# Mutations in a minibinder against a bacterial methylated-DNA--protein-cysteine methyltransferase

The target was a bacterial methylated-DNA--protein-cysteine methyltransferase.

Target sequence: MTQINNCIVALERFFPEWGIVSIEIADEGIKRISFGKARFSEELNCFGLCGKPVSPRFYKNIARLFFEELESYFNRKLTEFSVPYIEPKLPKFSKKVLNETKKIPYGKFVSYSELAERINSNAVRAVGNALARNPLPILIPCHRVVGKNGIGGFSGGVEIKKRLLRLERS

Starting binder sequence: QREESDERLRRLFAELARRLREAPDSEDGFEEVLEAVRELMMQTRDGDIIARYYFQDGYLWVEVYFDGFGDFFLRFRLRR

All structures described here were computational predictions, and each outcome was calculated from the modelled interface rather than measured.

## M to L at position 41

In the starting design, which served as the first reference, M41 on the binder's second helix rested against target E12, R13 and I20. Changing it to L was predicted to weaken binding. L41 kept only the E12 contact, and the binder shifted, bringing its I50 against target L11 and its F55 into a backbone hydrogen bond with target C46. The shorter, branched side chain probably lacked the reach of methionine.

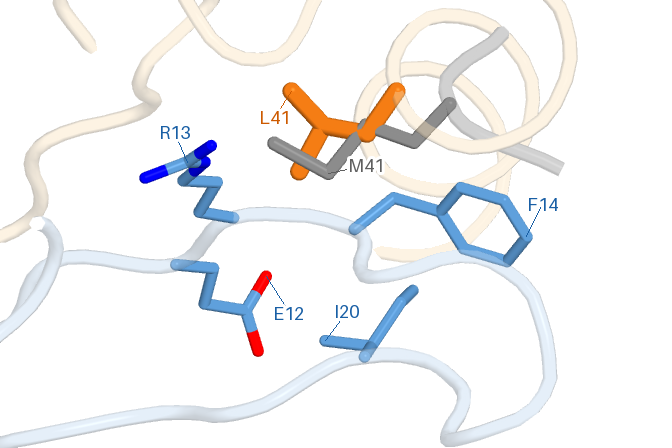
M to L at position 41, with the old side chain in gray, the new one in orange, and target E12, R13, F14 and I20 in blue. The close-ups each come from a single predicted structure, whose polar contacts are dashed; the discussion ignores those that don't recur across predictions.

## Y to R at position 53

Y53, on the binder's first strand, paired its backbone with target A10, lay against A10, E12 and F40, and hydrogen-bonded to E12. Mutation to R was expected to reduce affinity sharply. The design had no reliable bound pose, which suggested that a flexible, charged side chain could not replace the aromatic ring on this partly nonpolar surface.

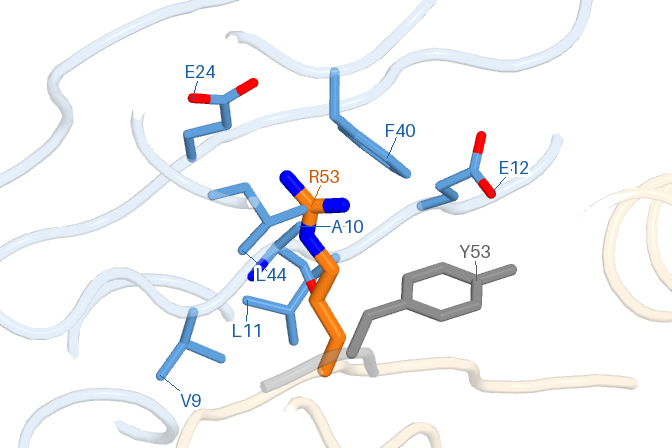
Y to R at position 53, laid onto the earlier design's pose, with target A10, E12 and F40.

## Y to V at position 54

The neighboring binder residue, Y54, only grazed target I8. With V in its place, the design was predicted to bind more weakly. The valine brushed target I8, V9, L44 and F47 without settling against any of them. Lost side-chain surface may have mattered, but such faint contacts did not explain the result.

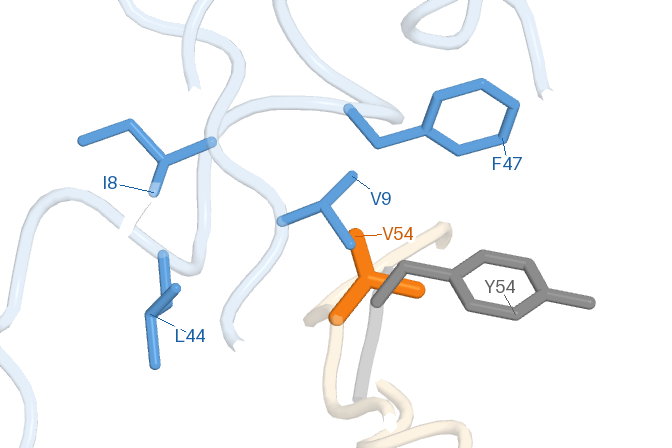
Y to V at position 54, with target I8, V9, L44 and F47.

## I to Y at position 50

I50, on the binder's first strand, sat against target R13 and F67. Replacing it with Y was computed to be strongly unfavorable. The binder could no longer be placed with confidence, possibly because a site suited to a compact hydrocarbon could not accommodate a long ring with a polar tip.

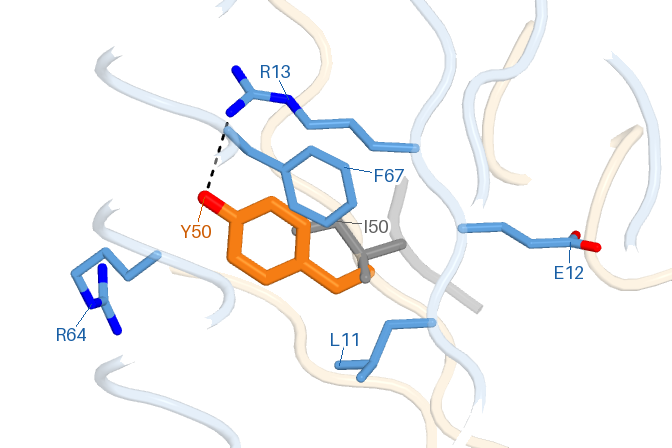
I to Y at position 50, with target L11, R13, R64 and F67.

## R to H at position 38

From the second helix, binder R38 formed a salt bridge with target E12, hydrogen-bonded to the backbone of A38, and lay along E12, I20 and K37. Mutation to H was predicted to impair binding severely. No dependable pose emerged. Histidine is shorter and mostly neutral, so it probably could not supply the charge and reach needed to link these target residues.

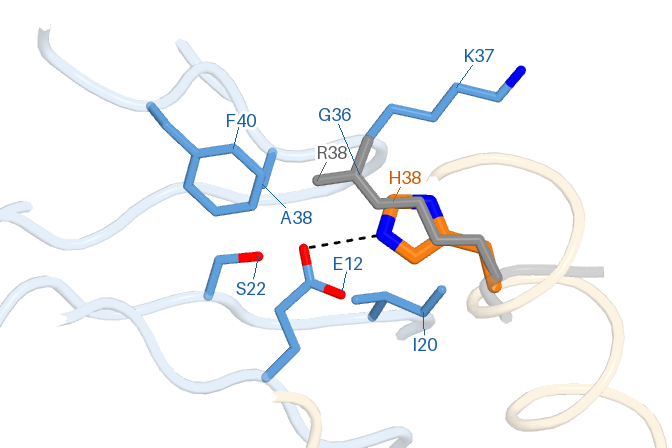
R to H at position 38, with target E12, I20, K37 and A38.

## R to A at position 52

Binder R52, on the first strand, leaned on target V9 and L11. The design with A here was predicted to bind more tightly and became the reference. A52 retained the L11 contact, while binder E35 gained a salt bridge with target K37, and binder E63 and Y65 gained hydrogen bonds to target Y59 and K60, respectively. Removing a bulky charge from a nonpolar patch may have let the surrounding surfaces fit together better.

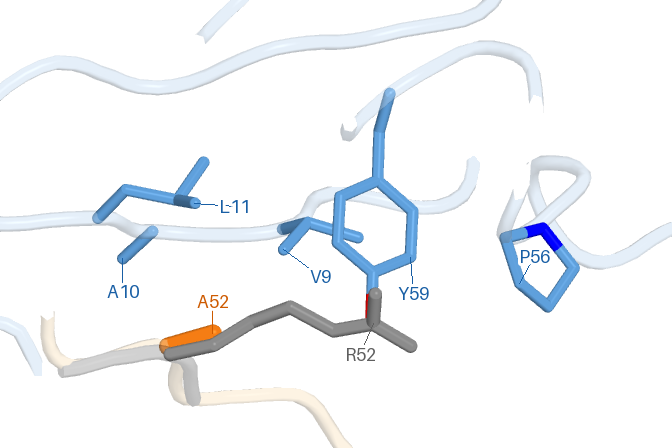
R to A at position 52, with target V9, L11 and Y59.

## G to I at position 47

G47, in the loop before the binder's first strand, hydrogen-bonded through its backbone to target R13. Substituting I was expected to leave affinity about the same, so the reference was retained. I47 made no lasting target contact, but binder D48 gained a salt bridge with R13. One polar interaction may have compensated for the other.

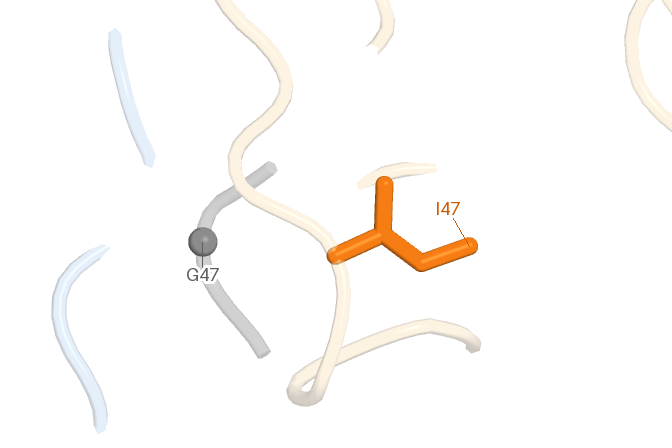
G to I at position 47, with the old binder laid onto the new pose and no target residue close enough to draw.

## G to V at position 47

This design replaced the same glycine, whose backbone bonded to target R13, with V. The mutation was computed to be roughly neutral and was not kept. V47 found no steady partner, binder D48 lay against R13 and formed a salt bridge with it, and the bridge from binder E35 to target K37 was lost. The loop again appeared able to engage R13 in another way.

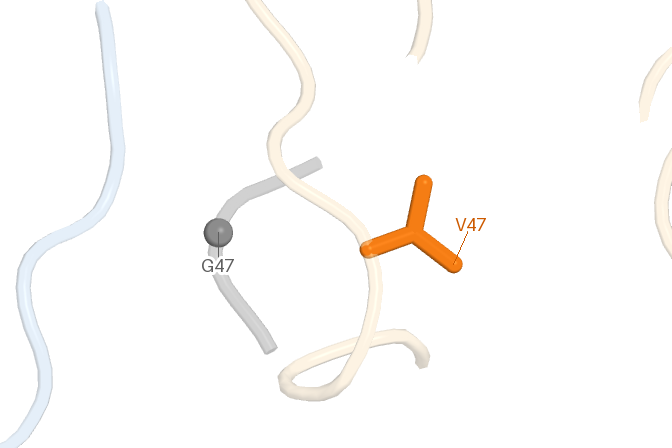
G to V at position 47, with the old binder overlaid on the new pose and no target residue within drawing range.

## Y to K at position 54

In the current reference, binder Y54 rested on target V9. Mutation to K was predicted to impair binding. K54 still touched V9 and added hydrogen bonds to target Y59 and the backbone of target V54, but these may not have repaid the cost of drawing a charged group out of water. Together with the valine design, this suggested a preference for an aromatic ring here.

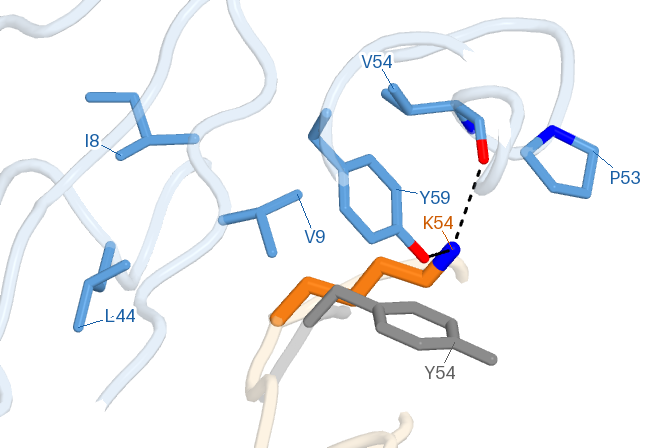
Y to K at position 54, with target V9, V54 and Y59.

## A to H at position 51

A51, on the binder's first strand, shared a backbone hydrogen bond with target E12. Introducing H was expected to reduce affinity greatly. H51 kept that bond and pressed against E12. Binder Y53 gained contact with target A38, binder Q56 hydrogen-bonded to the backbone of target V54, and binder R38 came near the like charge of target K37. Crowding around E12 and charge repulsion may have outweighed the added contacts.

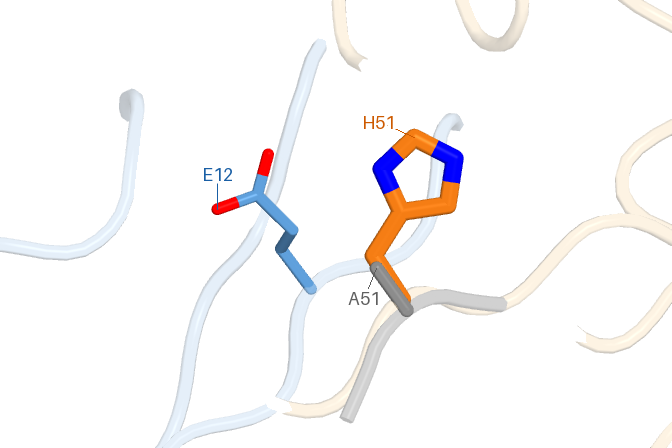
A to H at position 51, with target E12.

## F to Y at position 30

F30, on the binder's second helix, made only glancing contact with target F40 and L44. Changing it to Y was predicted to leave binding essentially unchanged, and the reference kept F. Y30 settled against F40, while binder Y53 lost its hydrogen bond to target E12. The gain and loss plausibly cancelled.

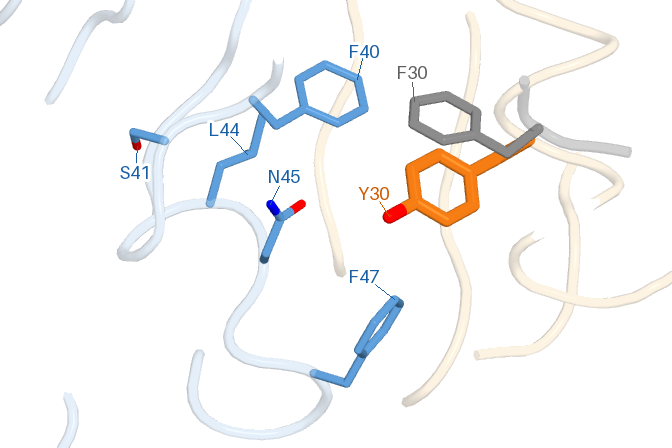
F to Y at position 30, with target F40 and L44.

## I to V at position 49

Binder loop residue I49 skimmed target E12, R13 and F14. Shortening it to V was computed to make little difference, so the reference stood. V49 still brushed E12 and R13, suggesting that the missing carbon had contributed little to the interface.

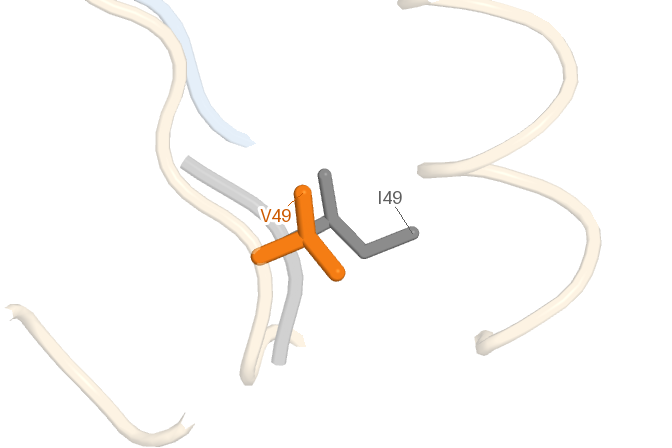
I to V at position 49, with no target residue near enough to be shown.

## Q to A at position 56

Q56, farther along the binder's first strand, lightly touched target P53. Mutation to A was expected to enhance affinity, and it joined A52 in the new reference. A56 made only marginal contact with target I4 and N5, which did not account for the gain. A flexible polar side chain without a good partner may have been a liability.

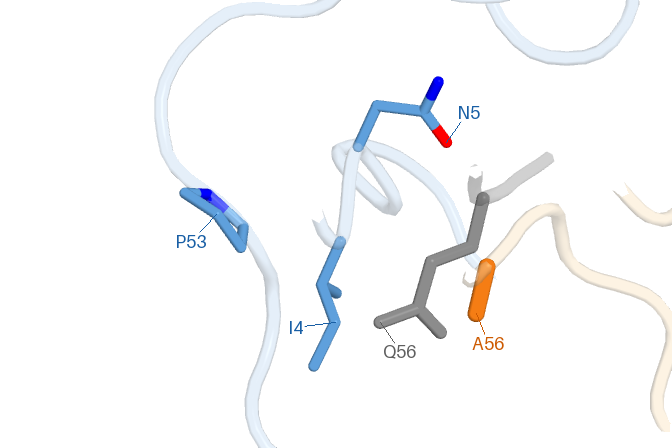
Q to A at position 56, with target I4, N5 and P53.

## I to E at position 50

Binder I50, still seated against target R13 and F67, was changed to E. This was predicted to weaken binding. E50 stayed against R13 and formed a salt bridge with it, but lost F67. The charge pair apparently could not make up for the nonpolar contact, and both this and the tyrosine design pointed to a need for a compact hydrophobic residue.

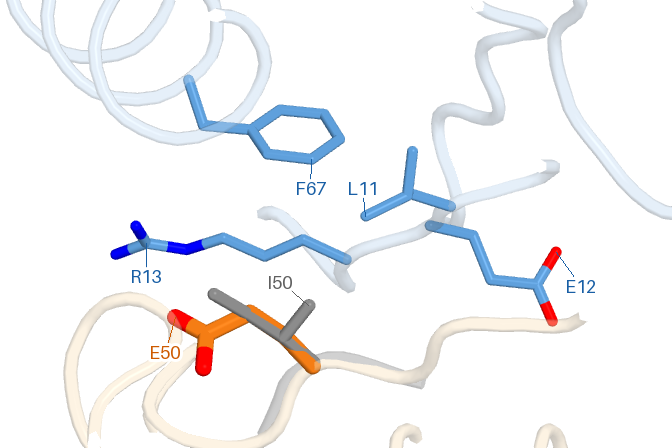
I to E at position 50, with target R13 and F67.

## R to L at position 80

R80, at the binder's C terminus, lay against target F47. Replacing it with L was predicted to strengthen binding, and the mutation was carried into the reference. L80 had no persistent target contact, but binder E31 gained a salt bridge with target R39. The benefit was probably indirect, perhaps a result of removing a positive charge, and the contacts gave no sign that leucine itself was needed.

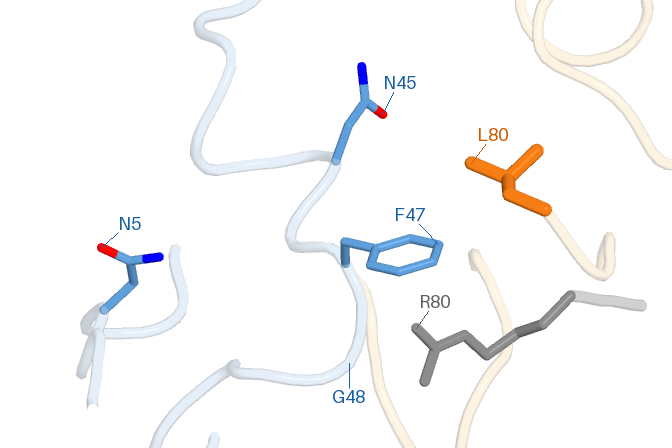
R to L at position 80, with target N5, N45, F47 and G48.

## The design with A52, A56 and L80

The best design combined R to A at position 52, Q to A at position 56 and R to L at position 80. It was predicted to bind far more tightly than the starting design, and its interface was modelled with confidence.

Final binder sequence: QREESDERLRRLFAELARRLREAPDSEDGFEEVLEAVRELMMQTRDGDIIAAYYFADGYLWVEVYFDGFGDFFLRFRLRL

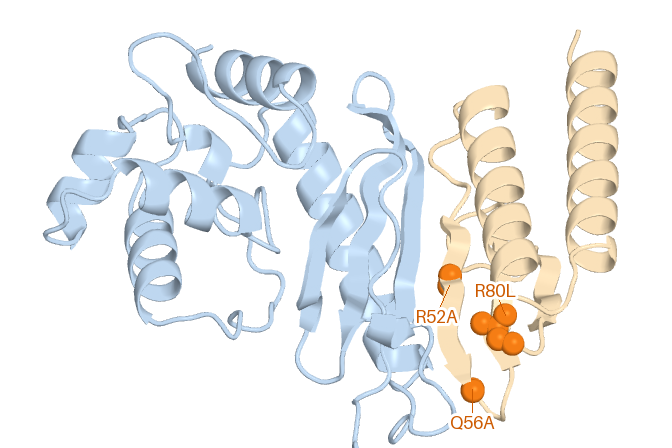
The whole final complex, with the target in pale blue, the binder in pale orange and the side chains that differ from the start as orange spheres.

## What the predictions favored

The predictions favored a binder strand paired with the target backbone at A10 and E12, alongside a helix covering target E12, R13, F14, I20 and F40. On the helix, the preferred side chains were a long, positive R at position 38 and a flexible, nonpolar M at 41. On the strand, they were a compact, hydrophobic I at 50, small alanines at 51 and 52, and aromatic tyrosines at 53 and 54. Binder F69 also covered target L11, K60, A63 and R64, although no mutation tested its importance.

At the binder's margins, the predictions preferred A over Q at 56 and L over R at 80, and tolerated the substitutions tried at 30, 47 and 49. They disfavored added bulk at 50 or 51, shorter replacements at 38 or 41, and charged residues in place of the packing side chains at 50, 53 or 54. A new salt bridge or hydrogen bond was not enough to improve predicted binding when it came at the cost of a well-suited hydrophobic or aromatic side chain.